The target is a tetratricopeptide repeat protein from Thermoprotei; the sequence used may be a single domain of it.

Target sequence: MEKNESLEEVKQLIDQGKTYYTEGKYSKAEIMYKQALEILKKKYGEHPDVVMVLKKLGLVYEDQGKHFDAENAYKQAQEILRKYSRSGSS

Starting binder sequence: MTLFERYEALLEKYSGNPGVRKVQRDFAPVLKNIFPPDDVEDLILEILRNILPPEQLAEFEEVFAEMKAEREAARAAR

Predicted structure:
Amino acid sequence: MEKNESLEEVKQLIDQGKTYYTEGKYSKAEIMYKQALEILKKKYGEHPDVVMVLKKLGLVYEDQGKHFDAENAYKQAQEILRKYSRSGSS
Amino acid sequence: MTLFERYEALLEKYSGNPGVRKVQRDFAPVLKNIFPPDDVEDLILEILRNILPPEQLAEFEEVFAEMKAEREAARAAR
Repeated sequence: MEKNESLEEVKQLIDQGKTYYTEGKYSKAEIMYKQALEILKKKYGEHPDVVMVLKKLGLVYEDQGKHFDAENAYKQAQEILRKYSRSGSS
Repeated sequence: MTLFERYEALLEKYSGNPGVRKVQRDFAPVLKNIFPPDDVEDLILEILRNILPPEQLAEFEEVFAEMKAEREAARAAR
């Protein structure tokens, strides 16, 4: 139950974050997405699912006016994606 | 053949590309239940756009476009 509970918890956090974001409650959206991000990072490390949450968090930061935090979130997402673009042994 | 099976066949067809093999590995079906299908497919295309020539990318774009159309048709049928 605990392992499936973690993935279900992530889904719920992401759904809550989206709801808060559409309601303009950006600080609450940030909290939900950060919690989801931490669980995903612990479970998968640098994985495409982490990229997805980082992009959502970047949008939240932009709407909060936190431009440096948004830039950092997008940069982290791009670093993970770059692992797929690299030719040869990586 | 289902649209998902066509997608899997494309991954195998181009599996000589290391990046494609990484997509094949990391986007296992069990992980798709966390995020909306549209978001997952868009991310896959973003990755593939950076590693495949346009003609190969177009084959994936076609399959994903058909998948999106199928979901839209099902939604509109209500």

Every structure and every binding outcome on this page is computed; none has been measured.

The starting binder is the first running best. The first design makes three substitutions: glutamate in place of Ile34, tryptophan in place of Phe35 and alanine in place of Ile51. In the binder's loop, Ile34 only grazes the target's Leu7, Val10, Lys11, Ile14 and Asp49, while Phe35 sits against target Ile14, Asp49, Met52 and Val53. Ile51, in helix 3, rests on target Ser85. Computationally, the triple variant binds far less favorably than the running best, which stays unchanged. No dependable pose emerges, so there are no new contacts to read. A charge at 34 near greasy target residues may hurt, but the three substitutions cannot be separated.

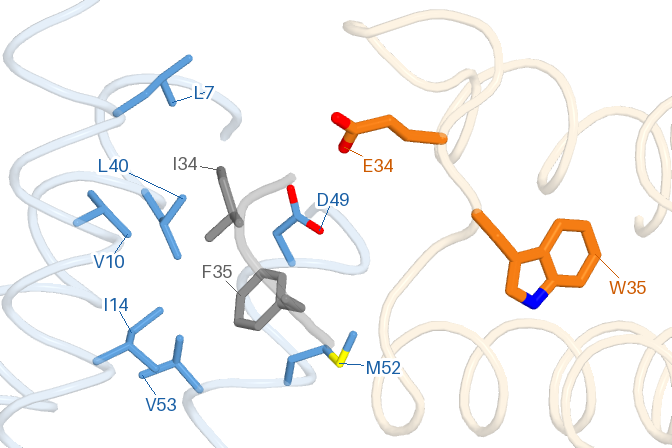
Glutamate in place of Ile34 and tryptophan in place of Phe35, laid onto the earlier design's pose, with target Leu7, Val10, Ile14, Leu40, Asp49, Met52 and Val53; old side chains are gray, new ones orange and target residues blue. These views use one predicted model apiece and draw its polar contacts as dashes; some don't hold up in repeat predictions, and the text doesn't count them.

The next design puts tyrosine in place of Lys22, histidine in place of Asp39 and valine in place of Ile47. Lys22, in helix 2, hydrogen-bonds through its side chain to the backbone of target Lys83 and lies on target Tyr84. In helix 3, Asp39 forms a salt bridge with target Lys56, and Ile47 nestles against target Leu81 and Tyr84. For this trio, predicted binding to the target is far lower, and the running best stands. Again the model settles on no trustworthy pose. Histidine gives up the negative charge that pairs with Lys56, a plausible part of the loss, though the blame stays shared.

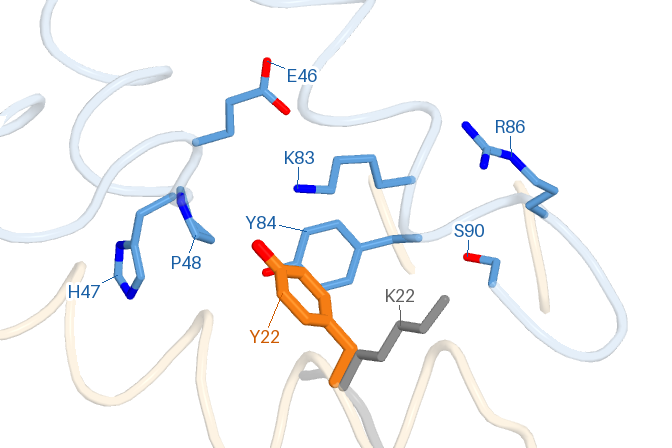
Tyrosine in place of Lys22, laid onto the earlier design's pose, with target Glu46, His47, Pro48, Lys83, Tyr84, Arg86 and Ser90.

A single substitution follows: aspartate in place of Leu31, a loop residue whose side chain lies against target Tyr44 and His47. Of the two, the predicted better binder is the running best, by a large margin, and leucine stays. The variant has no reliable pose. Swapping a greasy side chain for a charged one probably costs the contact with Tyr44.

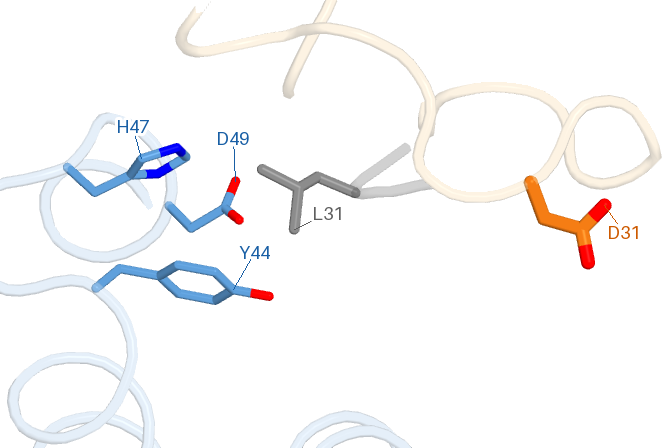
Aspartate in place of Leu31, laid onto the earlier design's pose, with target Tyr44, His47 and Asp49.

Now leucine in place of Phe27. This phenylalanine, in helix 2, sits on target Pro48. Upon the substitution, the complex is predicted to form less readily, so phenylalanine is kept. Leu27 still touches Pro48, but the surroundings change: binder Val23 leaves Tyr84, Asp26 leaves Pro48, and Lys22 trades its side-chain hydrogen bond to Lys83 for a backbone one to Tyr84. Leucine lacks the broad, flat ring, which may be why it holds this region less well.

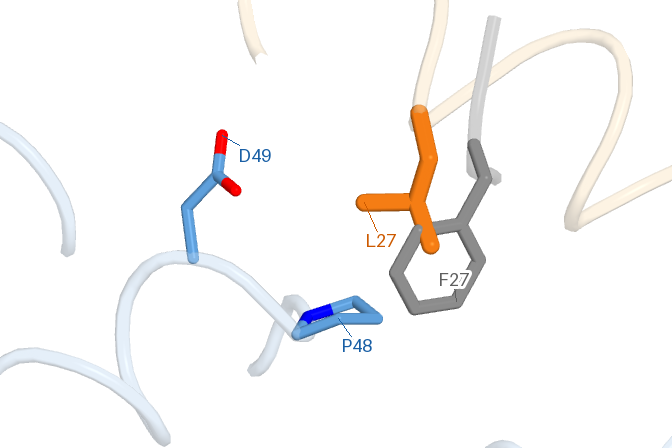
Leucine in place of Phe27, with target Pro48 and Asp49.

The next design has methionine in place of Asn50, a helix 3 residue that does no more than brush target Ser85. With this substitution, predicted binding improves, and Met50 is carried forward in a new running best. The methionine reaches target Leu81, and a greasy side chain suits a greasy neighbor better than a polar amide does. One blemish appears: binder Arg25 now lies near target Lys83, which has the same charge.

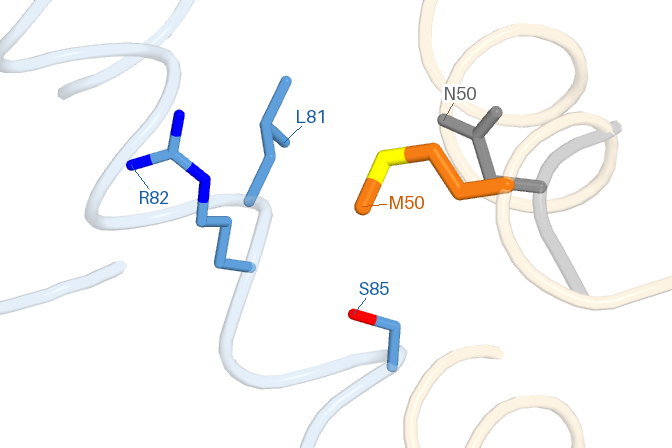
Methionine in place of Asn50, with target Leu81, Arg82 and Ser85.

Next comes arginine in place of Lys22, which still bonds to the backbone of target Lys83 and covers Tyr84. For this variant, the interface is predicted to bind worse, and lysine stays. Arg22 keeps Tyr84 but bonds to the backbone of target Arg86 instead of Lys83. One hydrogen bond replaces another, so the contacts do not explain the loss.

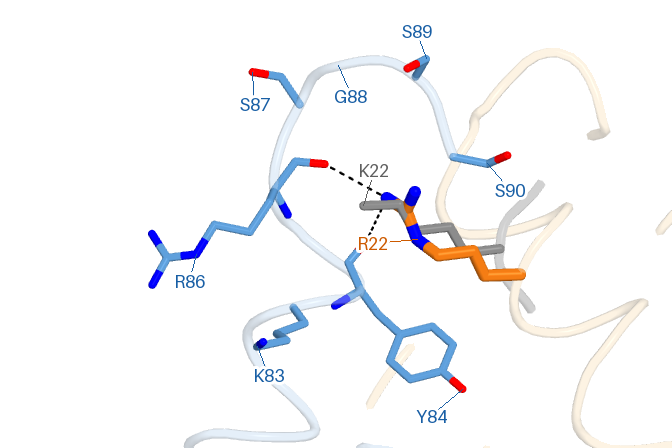
Arginine in place of Lys22 in the Met50 background, with target Lys83, Tyr84, Arg86, Ser87, Gly88, Ser89 and Ser90.

Leucine in place of Asp39 comes next. In the running best, Asp39 has only light contact with target Met52 and Lys56. Computationally, the binder carrying Leu39 binds less favorably than the running best, and aspartate remains. Leu39 rests on Met52, and binder Ile34 gains target Leu7. The likely cost is the loss of a negative charge beside Lys56.

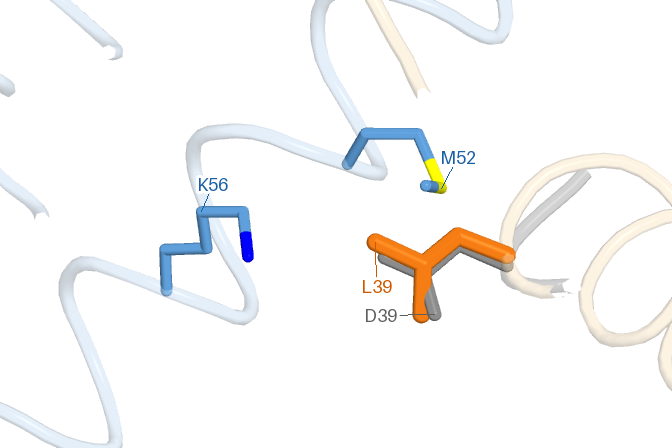
Leucine in place of Asp39, with target Met52 and Lys56.

Another triple design places glycine at Asp26, serine at Leu31 and phenylalanine at Met50. Asp26, in helix 2, touches target Pro48 and Tyr84 and hydrogen-bonds to that tyrosine; Leu31 has no lasting target contact in this background; Met50 lies on Leu81. For this combination, predicted binding is far lower, and none of it is kept. The pose shifts. Gly26 touches nothing steadily, Ser31 hydrogen-bonds to target Asp49, and Phe50 moves onto target Arg82 and Ser85. Glycine has no side chain to replace the bond to Tyr84, which may contribute, but the three effects are not isolated.

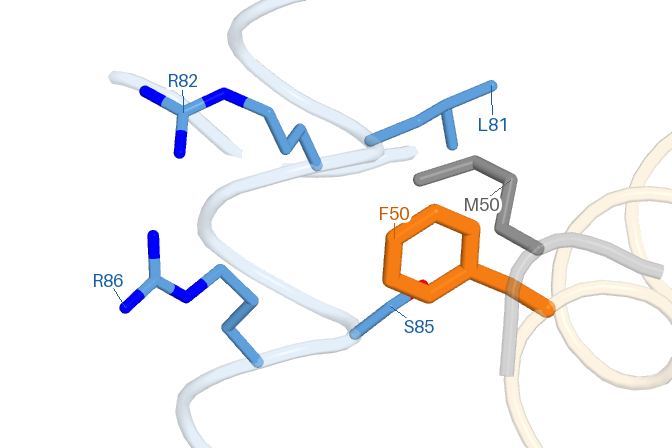
Phenylalanine in place of Met50, with target Leu81, Arg82, Ser85 and Arg86.

The following design combines proline in place of Asp26, valine in place of Met50 and methionine in place of Ile51. The old residues hold Pro48 and Tyr84, Leu81, and Ser85 of the target, respectively. Of the two, the predicted better binder is clearly the running best, by a wide gap. The variant yields no credible pose. Proline tends to disrupt a helix, and position 26 is in one, so it is a natural suspect, though not a proven one.

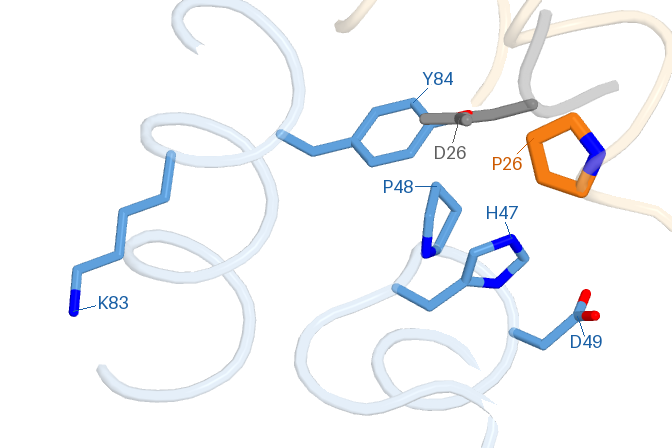
Proline in place of Asp26, laid onto the earlier design's pose, with target His47, Pro48, Asp49, Lys83 and Tyr84.

Isoleucine in place of Phe35 is tested alone. The phenylalanine covers target Ile14, Asp49, Met52, Val53 and Lys56. Upon this substitution, the complex is predicted to form far less readily, and Phe35 stays. Ile35 touches only Asp49 and Met52. The smaller, non-aromatic side chain probably cannot span the same patch.

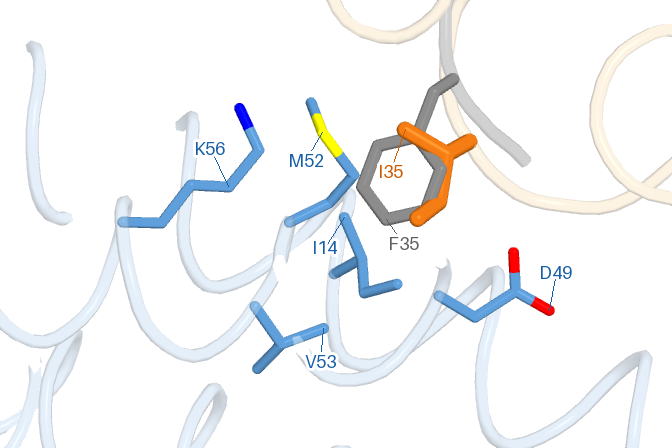
Isoleucine in place of Phe35, with target Ile14, Asp49, Met52, Val53 and Lys56.

Aspartate in place of Asn33 is next; this loop asparagine just grazes target Lys11. With the substitution, predicted binding weakens, and asparagine is retained. Asp33 makes the same faint contact, without a salt bridge to the lysine. Elsewhere, binder Val23 loses Tyr84 and Lys22 moves its bond from the backbone of Lys83 to Tyr84 and Ser87. Why a distant change does this is not evident from the contacts.

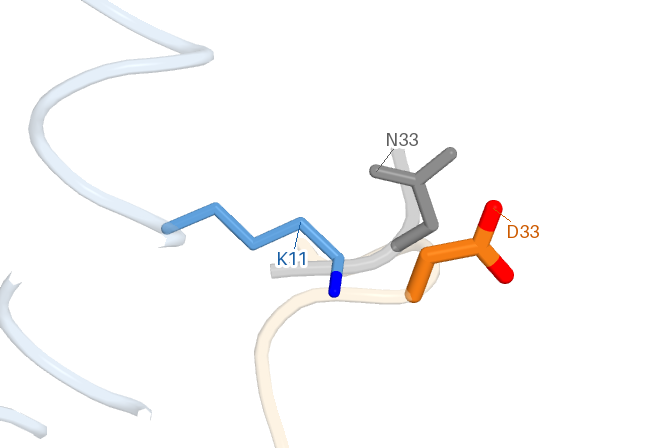
Aspartate in place of Asn33, with target Lys11.

A double design carries aspartate in place of Leu31 and glutamate in place of Asp39. Leu31 has no lasting contact here, and Asp39 only skims Met52 and Lys56. For this pair, the interface is predicted to bind better, and both substitutions are carried forward. Glu39 forms a salt bridge with Lys56, probably because its longer side chain extends the acid further. Asp31 makes no steady contact, and the share each substitution contributes is unknown.

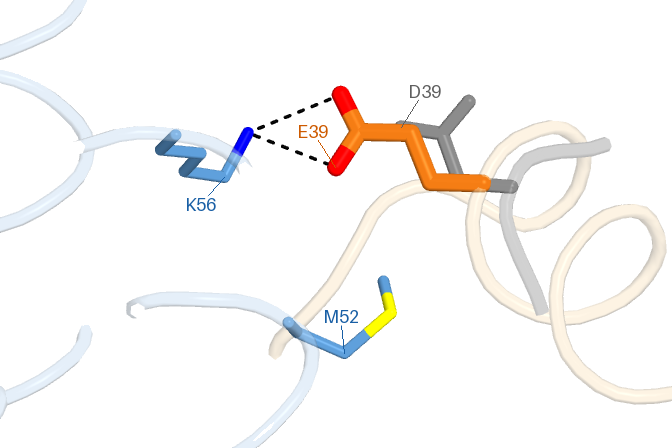
Glutamate in place of Asp39, with target Met52 and Lys56.

Arginine in place of Lys22 returns in this new background, where the lysine touches only Tyr84. Computationally, the variant binds comparably to the running best, so lysine stays for now. Arg22 bonds to the backbone of target Lys83, Arg86 and Gly88 while keeping Tyr84. The extra hydrogen bonds do not translate into a predicted gain.

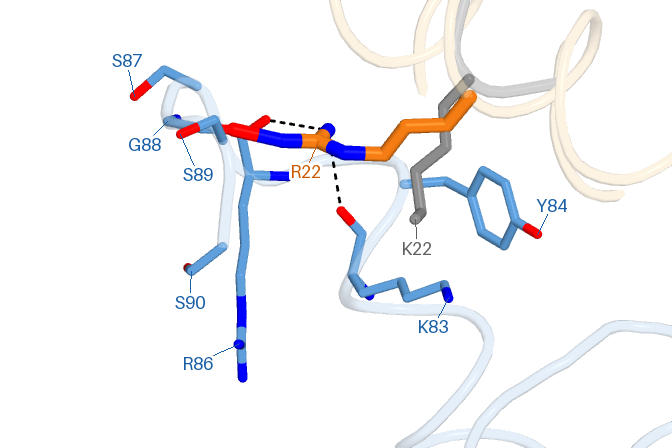
Arginine in place of Lys22 in the Asp31 and Glu39 background, with target Lys83, Tyr84, Arg86, Ser87, Gly88, Ser89 and Ser90.

The same arginine now comes with glutamate in place of Pro29 and glycine in place of Val30. The two loop residues have no lasting target contact. For this trio, predicted binding is higher, and all three substitutions join the running best. Arg22 makes the same contacts as before, Glu29 lightly meets His47, and Gly30 lightly meets Tyr44. Since Arg22 alone is neutral in this background, the loop changes probably matter, separately or together.

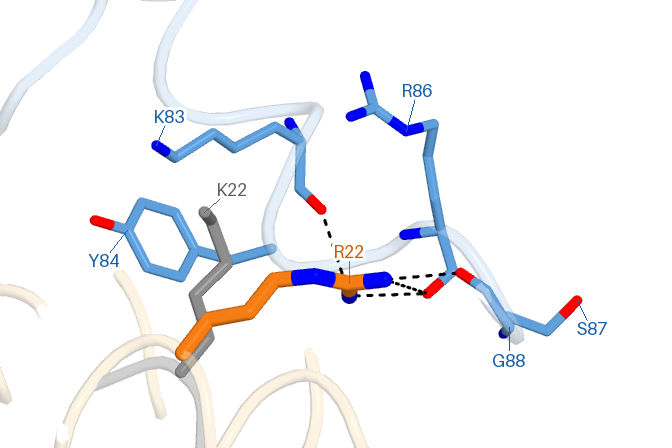
Arginine in place of Lys22, made together with the loop changes, with target Lys83, Tyr84, Arg86, Ser87 and Gly88.

Arginine in place of Lys68, in helix 4, changes a residue with no target contact. With it, predicted binding holds steady, and lysine remains. Arg68 also touches nothing on the target, and the charge is the same, so little change is unsurprising.

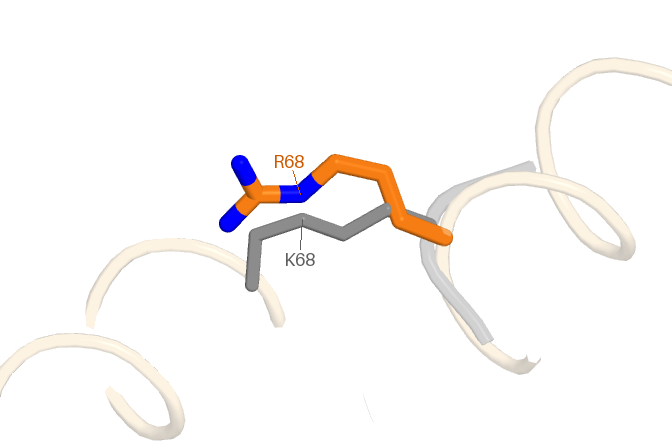
Arginine in place of Lys68, with no target residue close enough to be drawn.

Asparagine in place of Lys32 alters another residue without steady contact, this one in the loop. Of the two, the predicted better binder is neither, and lysine stays. Asn32 makes only faint contact with target Leu7 and Asp49, probably too little to matter.

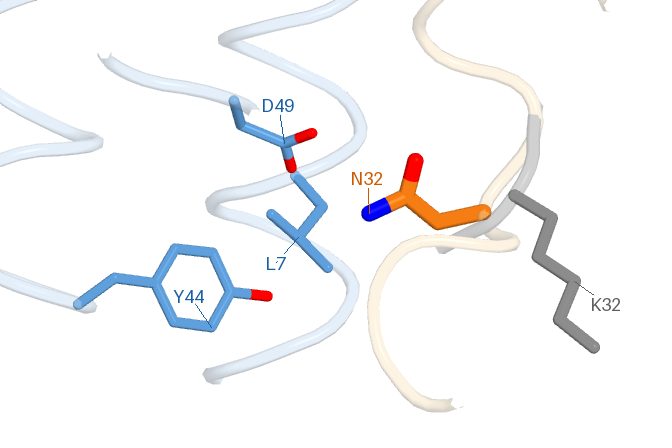
Asparagine in place of Lys32, with target Leu7, Tyr44 and Asp49.

Asn32 reappears with aspartate in place of Glu39 and alanine in place of Glu72. Glu39 now bridges both Lys18 and Lys56 of the target; Glu72, in helix 4, touches nothing there. Upon these substitutions, the complex is predicted to form less readily, and all three are dropped. Asp39 merely grazes Met52 and Lys56, and Arg22 loses its bond to Arg86. The shorter acid is the likelier culprit, since Asn32 alone is neutral, but Ala72 is not ruled out.

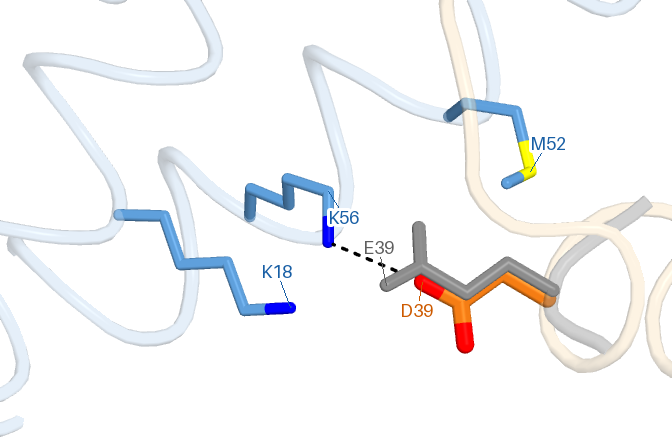
Aspartate in place of Glu39, made together with changes at 32 and 72, with target Lys18, Met52 and Lys56.

Aspartate in place of Glu39 is then paired with asparagine in place of Ala28, a helix 2 residue without target contact. For this pair, the interface is predicted to bind far worse, and neither is kept. Asp39 holds Lys56 but loses Lys18, and Asn28 gains nothing. The missing salt bridge may contribute, yet the contacts do not account for so large a drop.

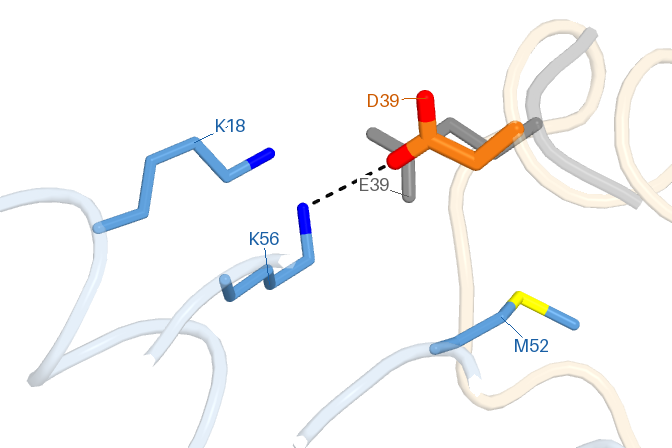
Aspartate in place of Glu39, made together with asparagine in place of Ala28, with target Lys18, Met52 and Lys56.

Methionine in place of Ile47 changes a residue lying against Leu81 and Tyr84. Computationally, the variant binds far less favorably than the running best, and isoleucine stays. Met47 keeps both contacts and adds Pro48, so the contacts do not explain the result.

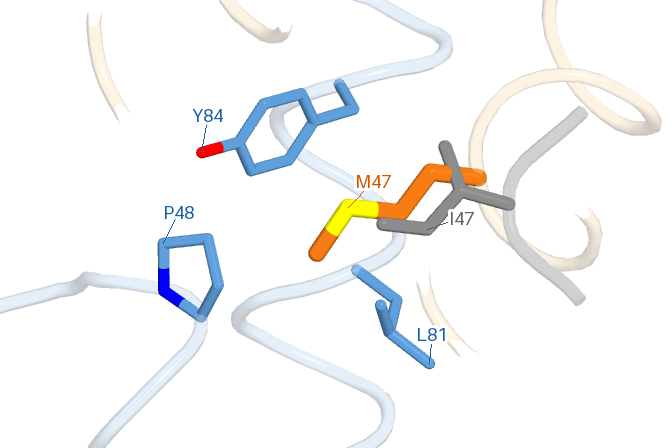
Methionine in place of Ile47, with target Pro48, Leu81 and Tyr84.

The overall best therefore carries Arg22, Glu29, Gly30, Asp31, Glu39 and Met50, and is predicted to bind far better than the starting binder.

Final binder sequence: MTLFERYEALLEKYSGNPGVRRVQRDFAEGDKNIFPPDEVEDLILEILRMILPPEQLAEFEEVFAEMKAEREAARAAR

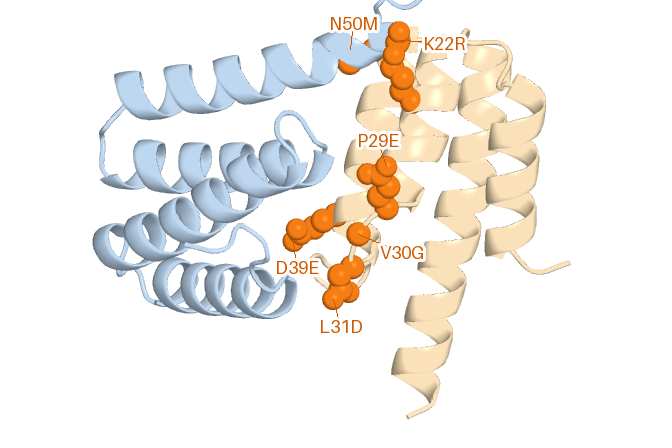
The whole final complex, with the target pale blue, the binder pale orange and the side chains that differ from the start shown as orange spheres.

The predictions favor a binder that pairs a greasy core with acids facing the target's lysines. Position 35 wants phenylalanine: isoleucine alone costs much, and tryptophan appears only in a failed combination. Position 27, over Pro48, also prefers phenylalanine to leucine. Position 47 favors isoleucine over methionine, and position 50 gains from methionine over asparagine. Leu43, against Pro48, Val51, Met52 and Leu81, completes this core but is never varied.

At position 39, a long acid that reaches Lys18 and Lys56 looks best. Leucine alone is worse, and histidine and aspartate do poorly in combinations. Glu46, paired with Lys55, is untested. Asp26 bonds to Tyr84 and, in the final design, also pairs with Lys83; glycine and proline there appear only in failed combinations, so avoiding them is prudent rather than proven. Position 22 suits a long, basic side chain over Tyr84, but arginine's value depends on its background. So does Asp31, which fails alone in the starting binder yet is accepted beside Met50 and Glu39. Asn33 is best left alone, while positions 32 and 68 tolerate the single changes tried and offer little to gain.